A minibinder against a Methylocella host attachment protein

This site on the host attachment protein from Methylocella poses a mixed chemical problem. Proline rings and an isoleucine offer small nonpolar surfaces, mostly on loops, among charged and polar side chains. A binder has to cover the nonpolar patches while accommodating the polar groups between them.

Target sequence: MAHSAKLWIVVADGGQARVVIPRPEDFTLETHDHMTSESAHLRSSDLGADRPGRVHESASATRHSAEPRTDPAEAAKQHFAQKLGRWVADASRRGEFDELVLVAPSHILSELKDSLDKPAADKLRGALAKDLTKVPDHELQPHLSQWVRPPHRIR

Starting binder, 66 residues: HETFEERVAKGTASLEDAEQEYGRAFDEEVAALEAFERGEDRERYVRAKRQVQLARRVYAERLAAQ

This is the structural model for those sequences.
């Protein structure tokens, strides 16, 4: 049969994301895929002592050059959001979804929207500025009532 | 009239019954979540979730039987 509109809901923060989709039978949400930020995790751990010679960490010229608009943790979140946006755009080009909803903290949403290409951005139905990454799939739907509601075919 | 729960217990809840109750219970769950997020009435939210789960289950069962 022809196309049934596929909705993706991307639930993300600065270090992880998952895609949930409504099941056709009862519109409950189920995780389809996920992504995490490996580089942010590694940098937080302990490898700060891994220094190439130049780092005499004196990078003093760099630091005095006022490099500081973004600290390393915030840069990692920004990189994750950009990577996530490219991944979503790739999925859009593969036809994996027809409609998109983004759910993330405001600053991550801004980066995601800026990272979508036009075809993916044209599928965006809305956004919710919340971090729902810790909410289990079975508890997501009432947060997303603007876009995912119970079926209403009998009047 | 019978409640939805009574019809489920008797096996007489229709797809239309389940659809109506799923919608009603979901609207209550949304409202209860909002109250719960304000720090109010945890029991209301717990009951609303349970009712949605019941209606959803019956809905899916009746839909599959068509």
């Amino acid at each position: 049969m022809a196309h049934s509109a596929k909705l993706w809901i991307v639930v993300a923060d600065g270090g992880q994301a998952r895609v949930v989709i409504p099941r056709p039978e009862d519109f409950t949400l189920e995780t389809h895929d996920h992504m995490t930020s490996e580089s942010a995790h590694l940098r937080s751990s302990d490898l700060g002592a891994d220094r190439p010679g130049r780092v005499h960490e004196s990078a003093s010229a760099t630091r005095h050059s006022a490099e500081p608009r973004t600290d390393p943790a915030e840069a990692a979140k920004q990189h994750f959001a950009q990577k996530l946006g490219r991944w979503v755009a790739d999925a859009s080009r593969r036809g994996e979804f027809d409609e998109l909803v983004l759910v993330a903290p405001s600053h991550i949403l801004s980066e995601l929207k800026d990272s979508l290409d036009k075809p993916a951005a044209d599928k965006l139905r809305g956004a919710l500025a919340k971090d729902l990454t810790k909410v289990p799939d079975h508890e997501l739907q009432p947060h997303l009532s603007q876009w995912v509601r119970p079926p209403h075919r009998i009047r | 009239h019978e409640t939805f729960e009574e019809r489920v217990a008797k096996g007489t809840a229709s797809l239309e019954d389940a659809e109506q109750e799923y919608g009603r219970a979901f609207d209550e769950e949304v409202a209860a979540l909002e109250a719960f997020e304000r720090g109010e009435d945890r029991e209301r939210y717990v009951r609303a979730k349970r009712q949605v789960q019941l209606a959803r289950r019956v809905y899916a069962e009746r839909l599959a039987a068509q």

In the starting design, binder helix 2 runs along the target's C-terminal region, from P142 to I154, while helix 3 reaches target E25, T28 and E139, among others. All structures and binding changes here come from computational modelling of the interface, and none is measured. Target residues are labelled as such, and all others belong to the binder.

1. The E19->M/L33->V mutant is predicted to have far lower affinity than the starting design. Both positions lie on helix 2. E19 rests against target P151 through I154 and hydrogen-bonds to the backbone of target R153 and I154, whereas methionine only touches target P151 and R153. The shorter V33 keeps target P142 but no longer reaches target H143. E16 and Y59 also lose contacts, and either replacement could be responsible.

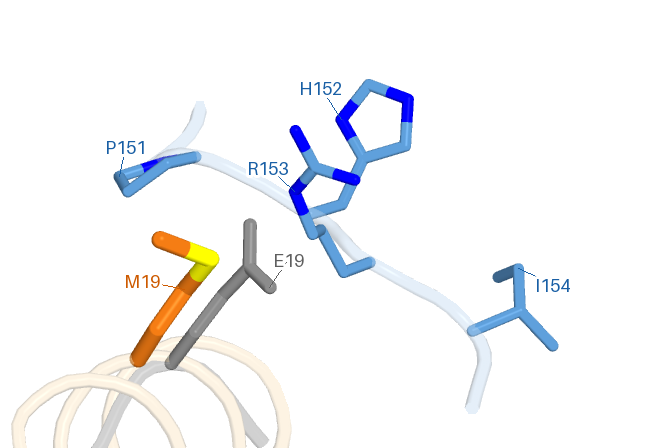
E19->M beside target P151, H152, R153 and I154, with the old side chain gray, the new one orange and target residues blue. Only one of the repeated predictions is pictured each time, with dashes for its possible hydrogen bonds; the discussion ignores those that don't recur across predictions.

2. In the F26->K mutant, predicted recognition of the target is much poorer than in the current lead. F26, in the middle of helix 2, lies against target Q141, P142, S145, R149 and P150. With lysine, no reliable binding arrangement emerges. A flexible, charged chain is probably a poor substitute for an aromatic ring next to prolines.

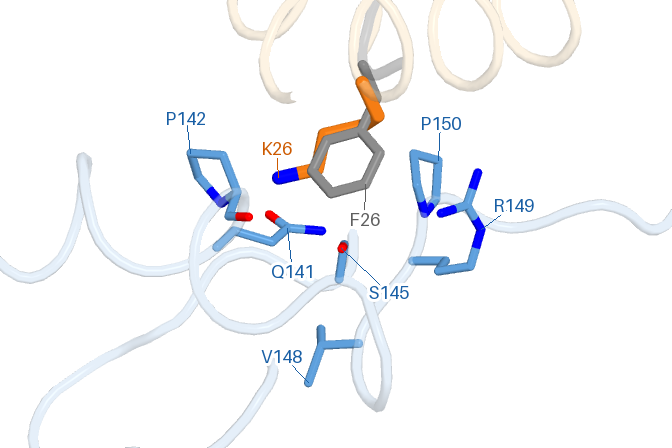
F26->K overlaid on the earlier design's pose, with target Q141, P142, S145, R149 and P150.

3. The E19->K/L33->I mutant is expected to be far less able to bind the target. Its placement is too uncertain for new contacts to be assigned. Lysine would bring positive charge near target R153, and isoleucine would alter the shape presented to target P142 and H143, but these possible costs cannot be separated.

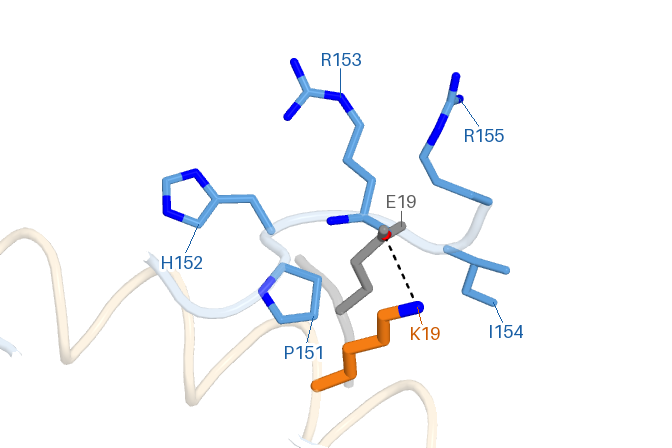
E19->K with target P151 through R155.

4. The F26->S mutant shows much poorer predicted binding, and the binder has no well-defined position on the target. Serine is too small to span target P142 and P150 as phenylalanine does. Since it is uncharged, the result suggests that losing the ring would be enough to explain the lysine mutant as well.

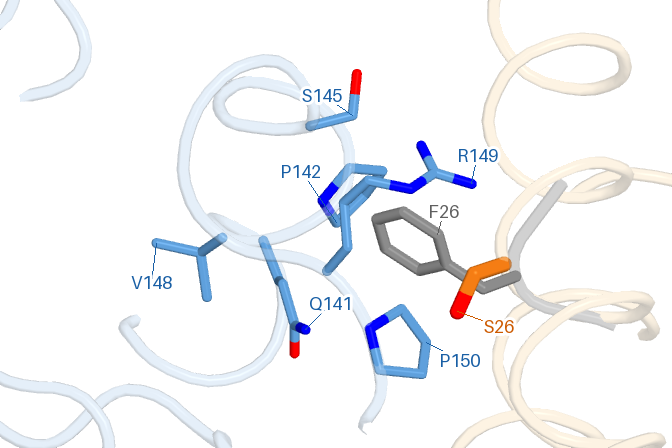
F26->S overlaid on the earlier design's pose, with target Q141, P142, S145, R149 and P150.

5. The E16->K/L33->F mutant is computed to reduce affinity sharply. In the current lead, E16 on helix 2 touches target I154, and L33 meets target P142 and H143. The mutant yields no dependable complex, so it remains open whether the charge reversal, the bulkier ring or both are at fault.

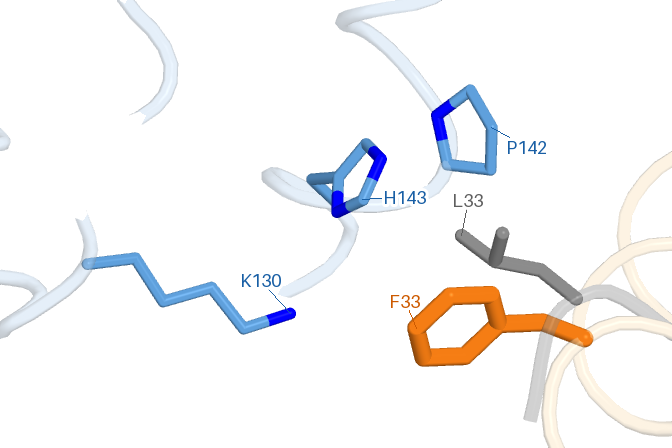
L33->F overlaid on the earlier design's pose, with target K130, P142 and H143.

6. In the F26->M/E29->Y mutant, modelled recognition falls far below that of the current lead. Of the phenylalanine's partners, methionine retains only target Q141. Y29, a turn along helix 2, touches target P142 as glutamate does. Farther away, E16 and E19 both let go of target I154, suggesting that a disturbance at the centre spreads along the helix.

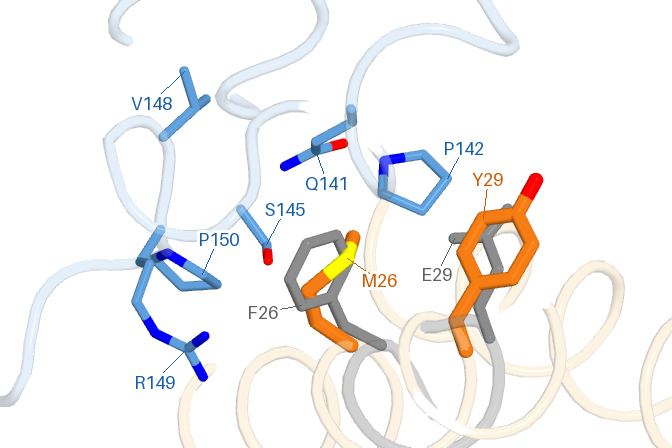
F26->M/E29->Y with target Q141, P142, S145, R149 and P150.

7. The L33->R mutant is predicted to leave the binder much less able to bind. Leucine covers target P142 and H143, whereas arginine gives no trustworthy arrangement of the two chains. This single replacement shows that position 33 matters on its own, probably because a long, charged side chain fits poorly against those rings.

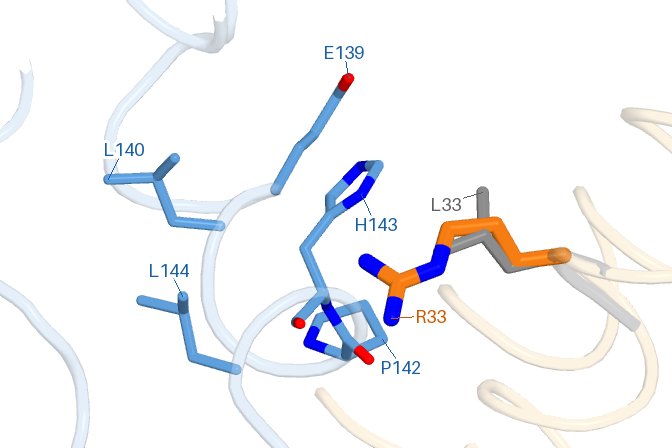
L33->R overlaid on the earlier design's pose, with target E139, P142 and H143.

8. The E19->L mutant shows better predicted binding and becomes the current lead. Leucine keeps contact with target P151, H152, R153 and I154, although the glutamate's backbone hydrogen bonds disappear, as does the bond from Y59 to target R153. Leucine plausibly covers this loop without the cost of stripping water from a charge. Methionine, also nonpolar, covers less of it in mutant 1, though that comparison includes a second replacement.

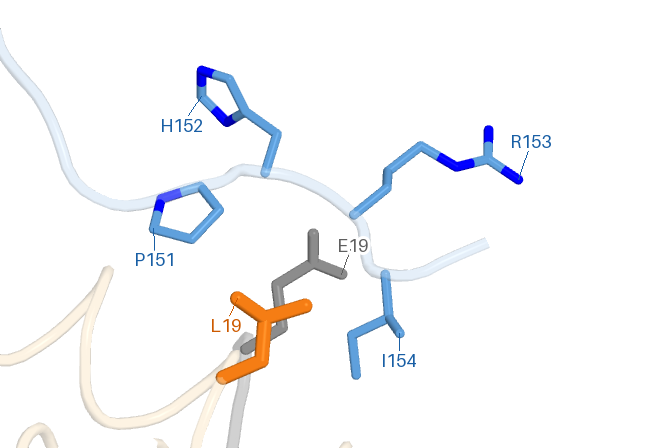
E19->L with target P151, H152, R153 and I154.

9. The F26->M mutant, made with L19 in place, is predicted to lower affinity. Methionine reaches target Q141, S145, R149 and P150 but misses target P142, and both Y22 and Y59 lose target P151. New contacts from R56 to target D26 and from Y59 to target F27 apparently do not compensate. Nonpolar character alone seems insufficient at position 26.

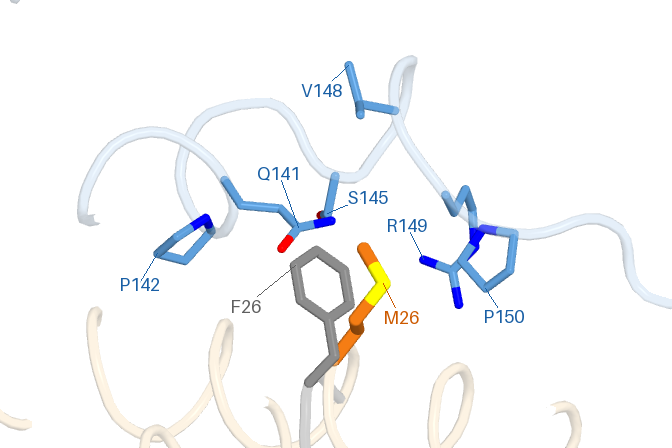
F26->M with target Q141, P142, S145, R149 and P150.

10. In the K49->R mutant, computed recognition is about equal to that of the current lead. On helix 3, lysine forms a salt bridge with target E139. Arginine instead lies against target H138 and E139 and hydrogen-bonds to the histidine's backbone. The exchange appears roughly even, and K49 is retained.

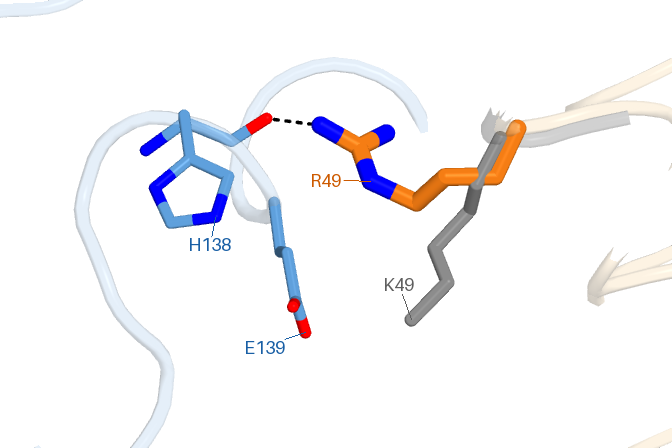
K49->R with target H138 and E139.

11. The Y22->F/L63->E mutant is expected to be less able to bind the target. On helix 2, F22 still covers target P150 and P151 and adds target F27, but without the hydroxyl it loses hydrogen bonds to target Q141 and the backbone of target D26. On helix 3, E63 gives up a marginal contact with target E25, and Y59 leaves target D26. The missing bonds are a likely cause, although added negative charge near acidic target residues may contribute.

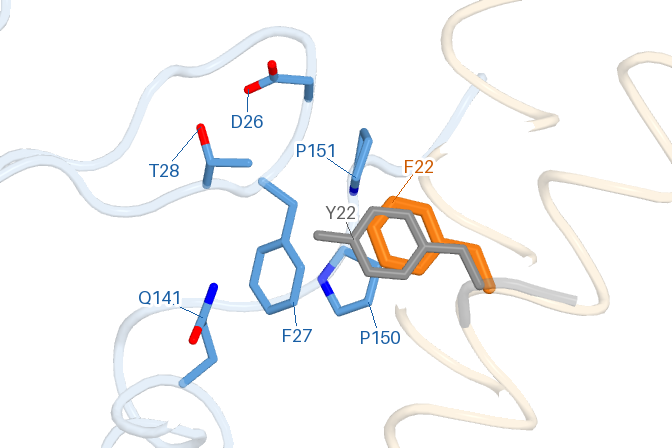
Y22->F with target D26, F27, Q141, P150 and P151.

12. The Y59->F mutant shows essentially unchanged binding in the prediction. Either ring at this helix 3 position sits against target D26 and P151, so the hydroxyl seems to add little here. The current lead keeps Y59.

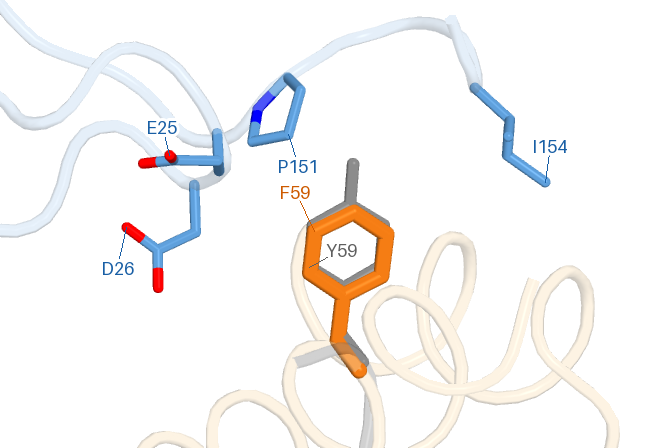
Y59->F with target E25, D26, P151 and I154.

13. The E29->Y/A60->L mutant is predicted to enhance affinity, and both replacements join L19 in the current lead. Y29 preserves the contact with target P142, offering it an aromatic face. On helix 3, L60 reaches target D26 where alanine has no lasting contact, and R56 now touches that residue too. Broader packing may explain the gain, but neither replacement is tested alone. Y29 also occurs in mutant 6, so any benefit it brings does not offset F26->M there.

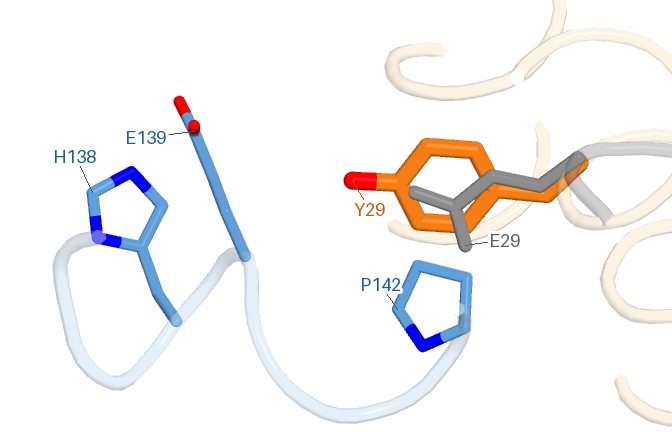
E29->Y with target H138, E139 and P142.

14. In the F26->I/D27->W mutant, predicted recognition is far weaker than in the current lead. These neighbouring replacements remove both the central phenyl ring and the salt bridge from D27 to target R149, and the binder can no longer be placed reliably. The result agrees with the other replacements of F26, leaving the separate effect of tryptophan unknown.

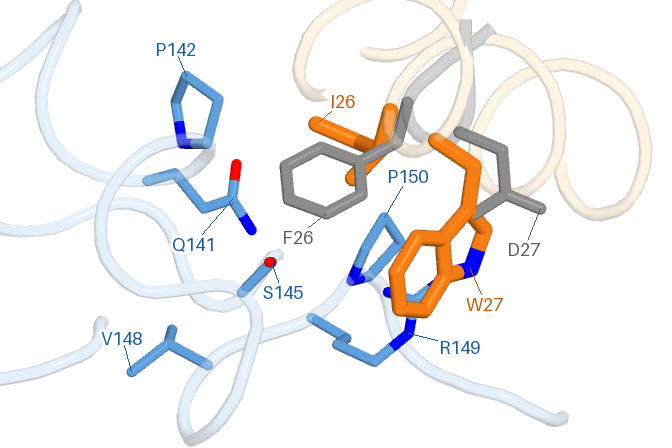
F26->I/D27->W overlaid on the earlier design's pose, with target Q141, P142, S145, R149 and P150.

15. The E37->K/R56->K mutant is modelled as much less able to bind the target. E37, near the end of helix 2, forms a salt bridge with target K130, and lysine sets two positive charges close together instead. On helix 3, K56 keeps target D26 but loses target T28, while Y22 loses its hydrogen bond to target Q141. Repulsion is a plausible cause, though both replacements may share in the loss.

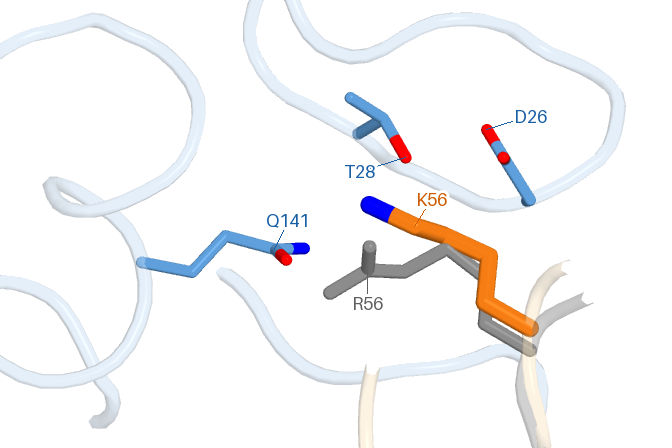
R56->K with target D26, T28 and Q141.

16. The V30->L/Q66->V mutant shows poorer computed binding. On helix 2, L30 keeps valine's contact with target P142 and adds target S145. At the binder's C terminus, V66 loses a faint contact with target I154, while L63 settles against target E25. These contacts do not readily explain the decline.

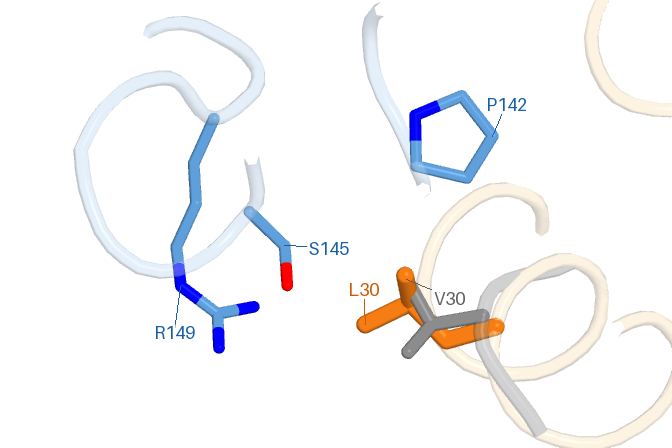
V30->L with target P142, S145 and R149.

17. The L63->S/Q66->M mutant is expected to reduce affinity. L63 and Q66 only graze target E25 and I154, respectively, and neither new residue holds a stable contact. Y59 gains target F27 and L60 gains target E25, but Y22 and Y59 both leave target P151. As in mutant 9, the cost may lie partly in uncovering that proline.

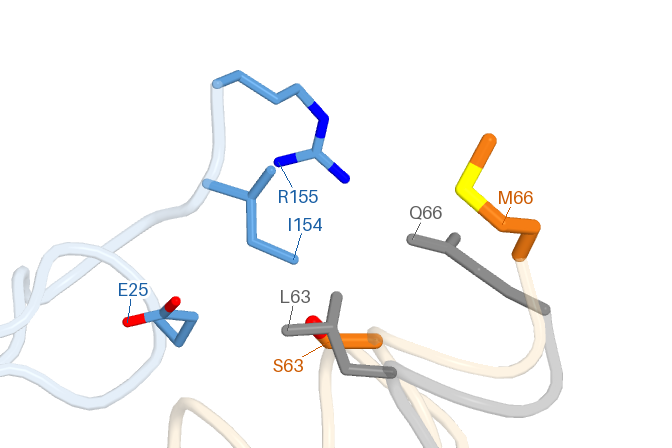
L63->S/Q66->M with target E25, I154 and R155.

18. In the L33->Q/R56->E mutant, predicted recognition is far poorer than in the current lead, and the geometry of the complex is uncertain. Glutamine would put a polar amide where leucine covers target P142 and H143. Glutamate would reverse the charge where R56 meets target D26 and T28. Either could be damaging.

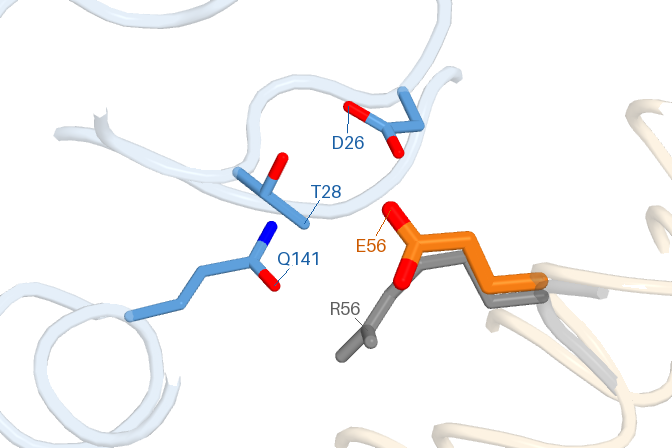
R56->E overlaid on the earlier design's pose, with target D26, T28 and Q141.

The best design overall is mutant 13, which carries E19->L/E29->Y/A60->L. It is predicted to bind far better than the starting design, and its interface is modelled with confidence.

Final sequence: HETFEERVAKGTASLEDALQEYGRAFDEYVAALEAFERGEDRERYVRAKRQVQLARRVYLERLAAQ

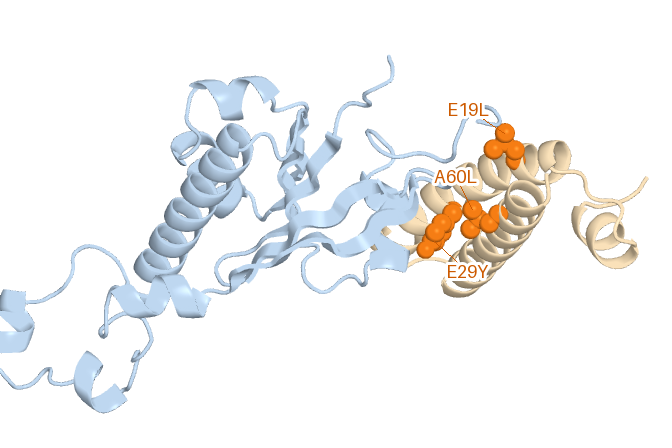
The whole final complex, with the target pale blue, the binder pale orange and the side chains that differ from the start as orange spheres.

The predictions favor a binder whose helix 2 covers the target's prolines with well-fitted nonpolar side chains. The clearest preferences are phenylalanine at 26, spanning target P142 and P150, leucine at 33 against target P142 and H143, and leucine at 19 along the loop from target P151 to I154. Tyrosine at 29 and leucine at 60 are favored as a pair, and position 59 accepts tyrosine or phenylalanine against target P151.

Around this core, the favored design keeps the hydrogen bonds of Y22, the acidic D27 and E37 opposite target R149 and K130, and R56 beside target D26 and T28, although the evidence for each comes from double mutants. Lysine and arginine serve about equally at 49, near target E139. The predictions argue against removing the ring at 26 or placing arginine at 33 and, less directly, against bringing like charges together or loosening contact with target P151. Added contacts do not ensure better predicted binding, and giving up hydrogen bonds can be worthwhile when a nonpolar side chain covers the same surface.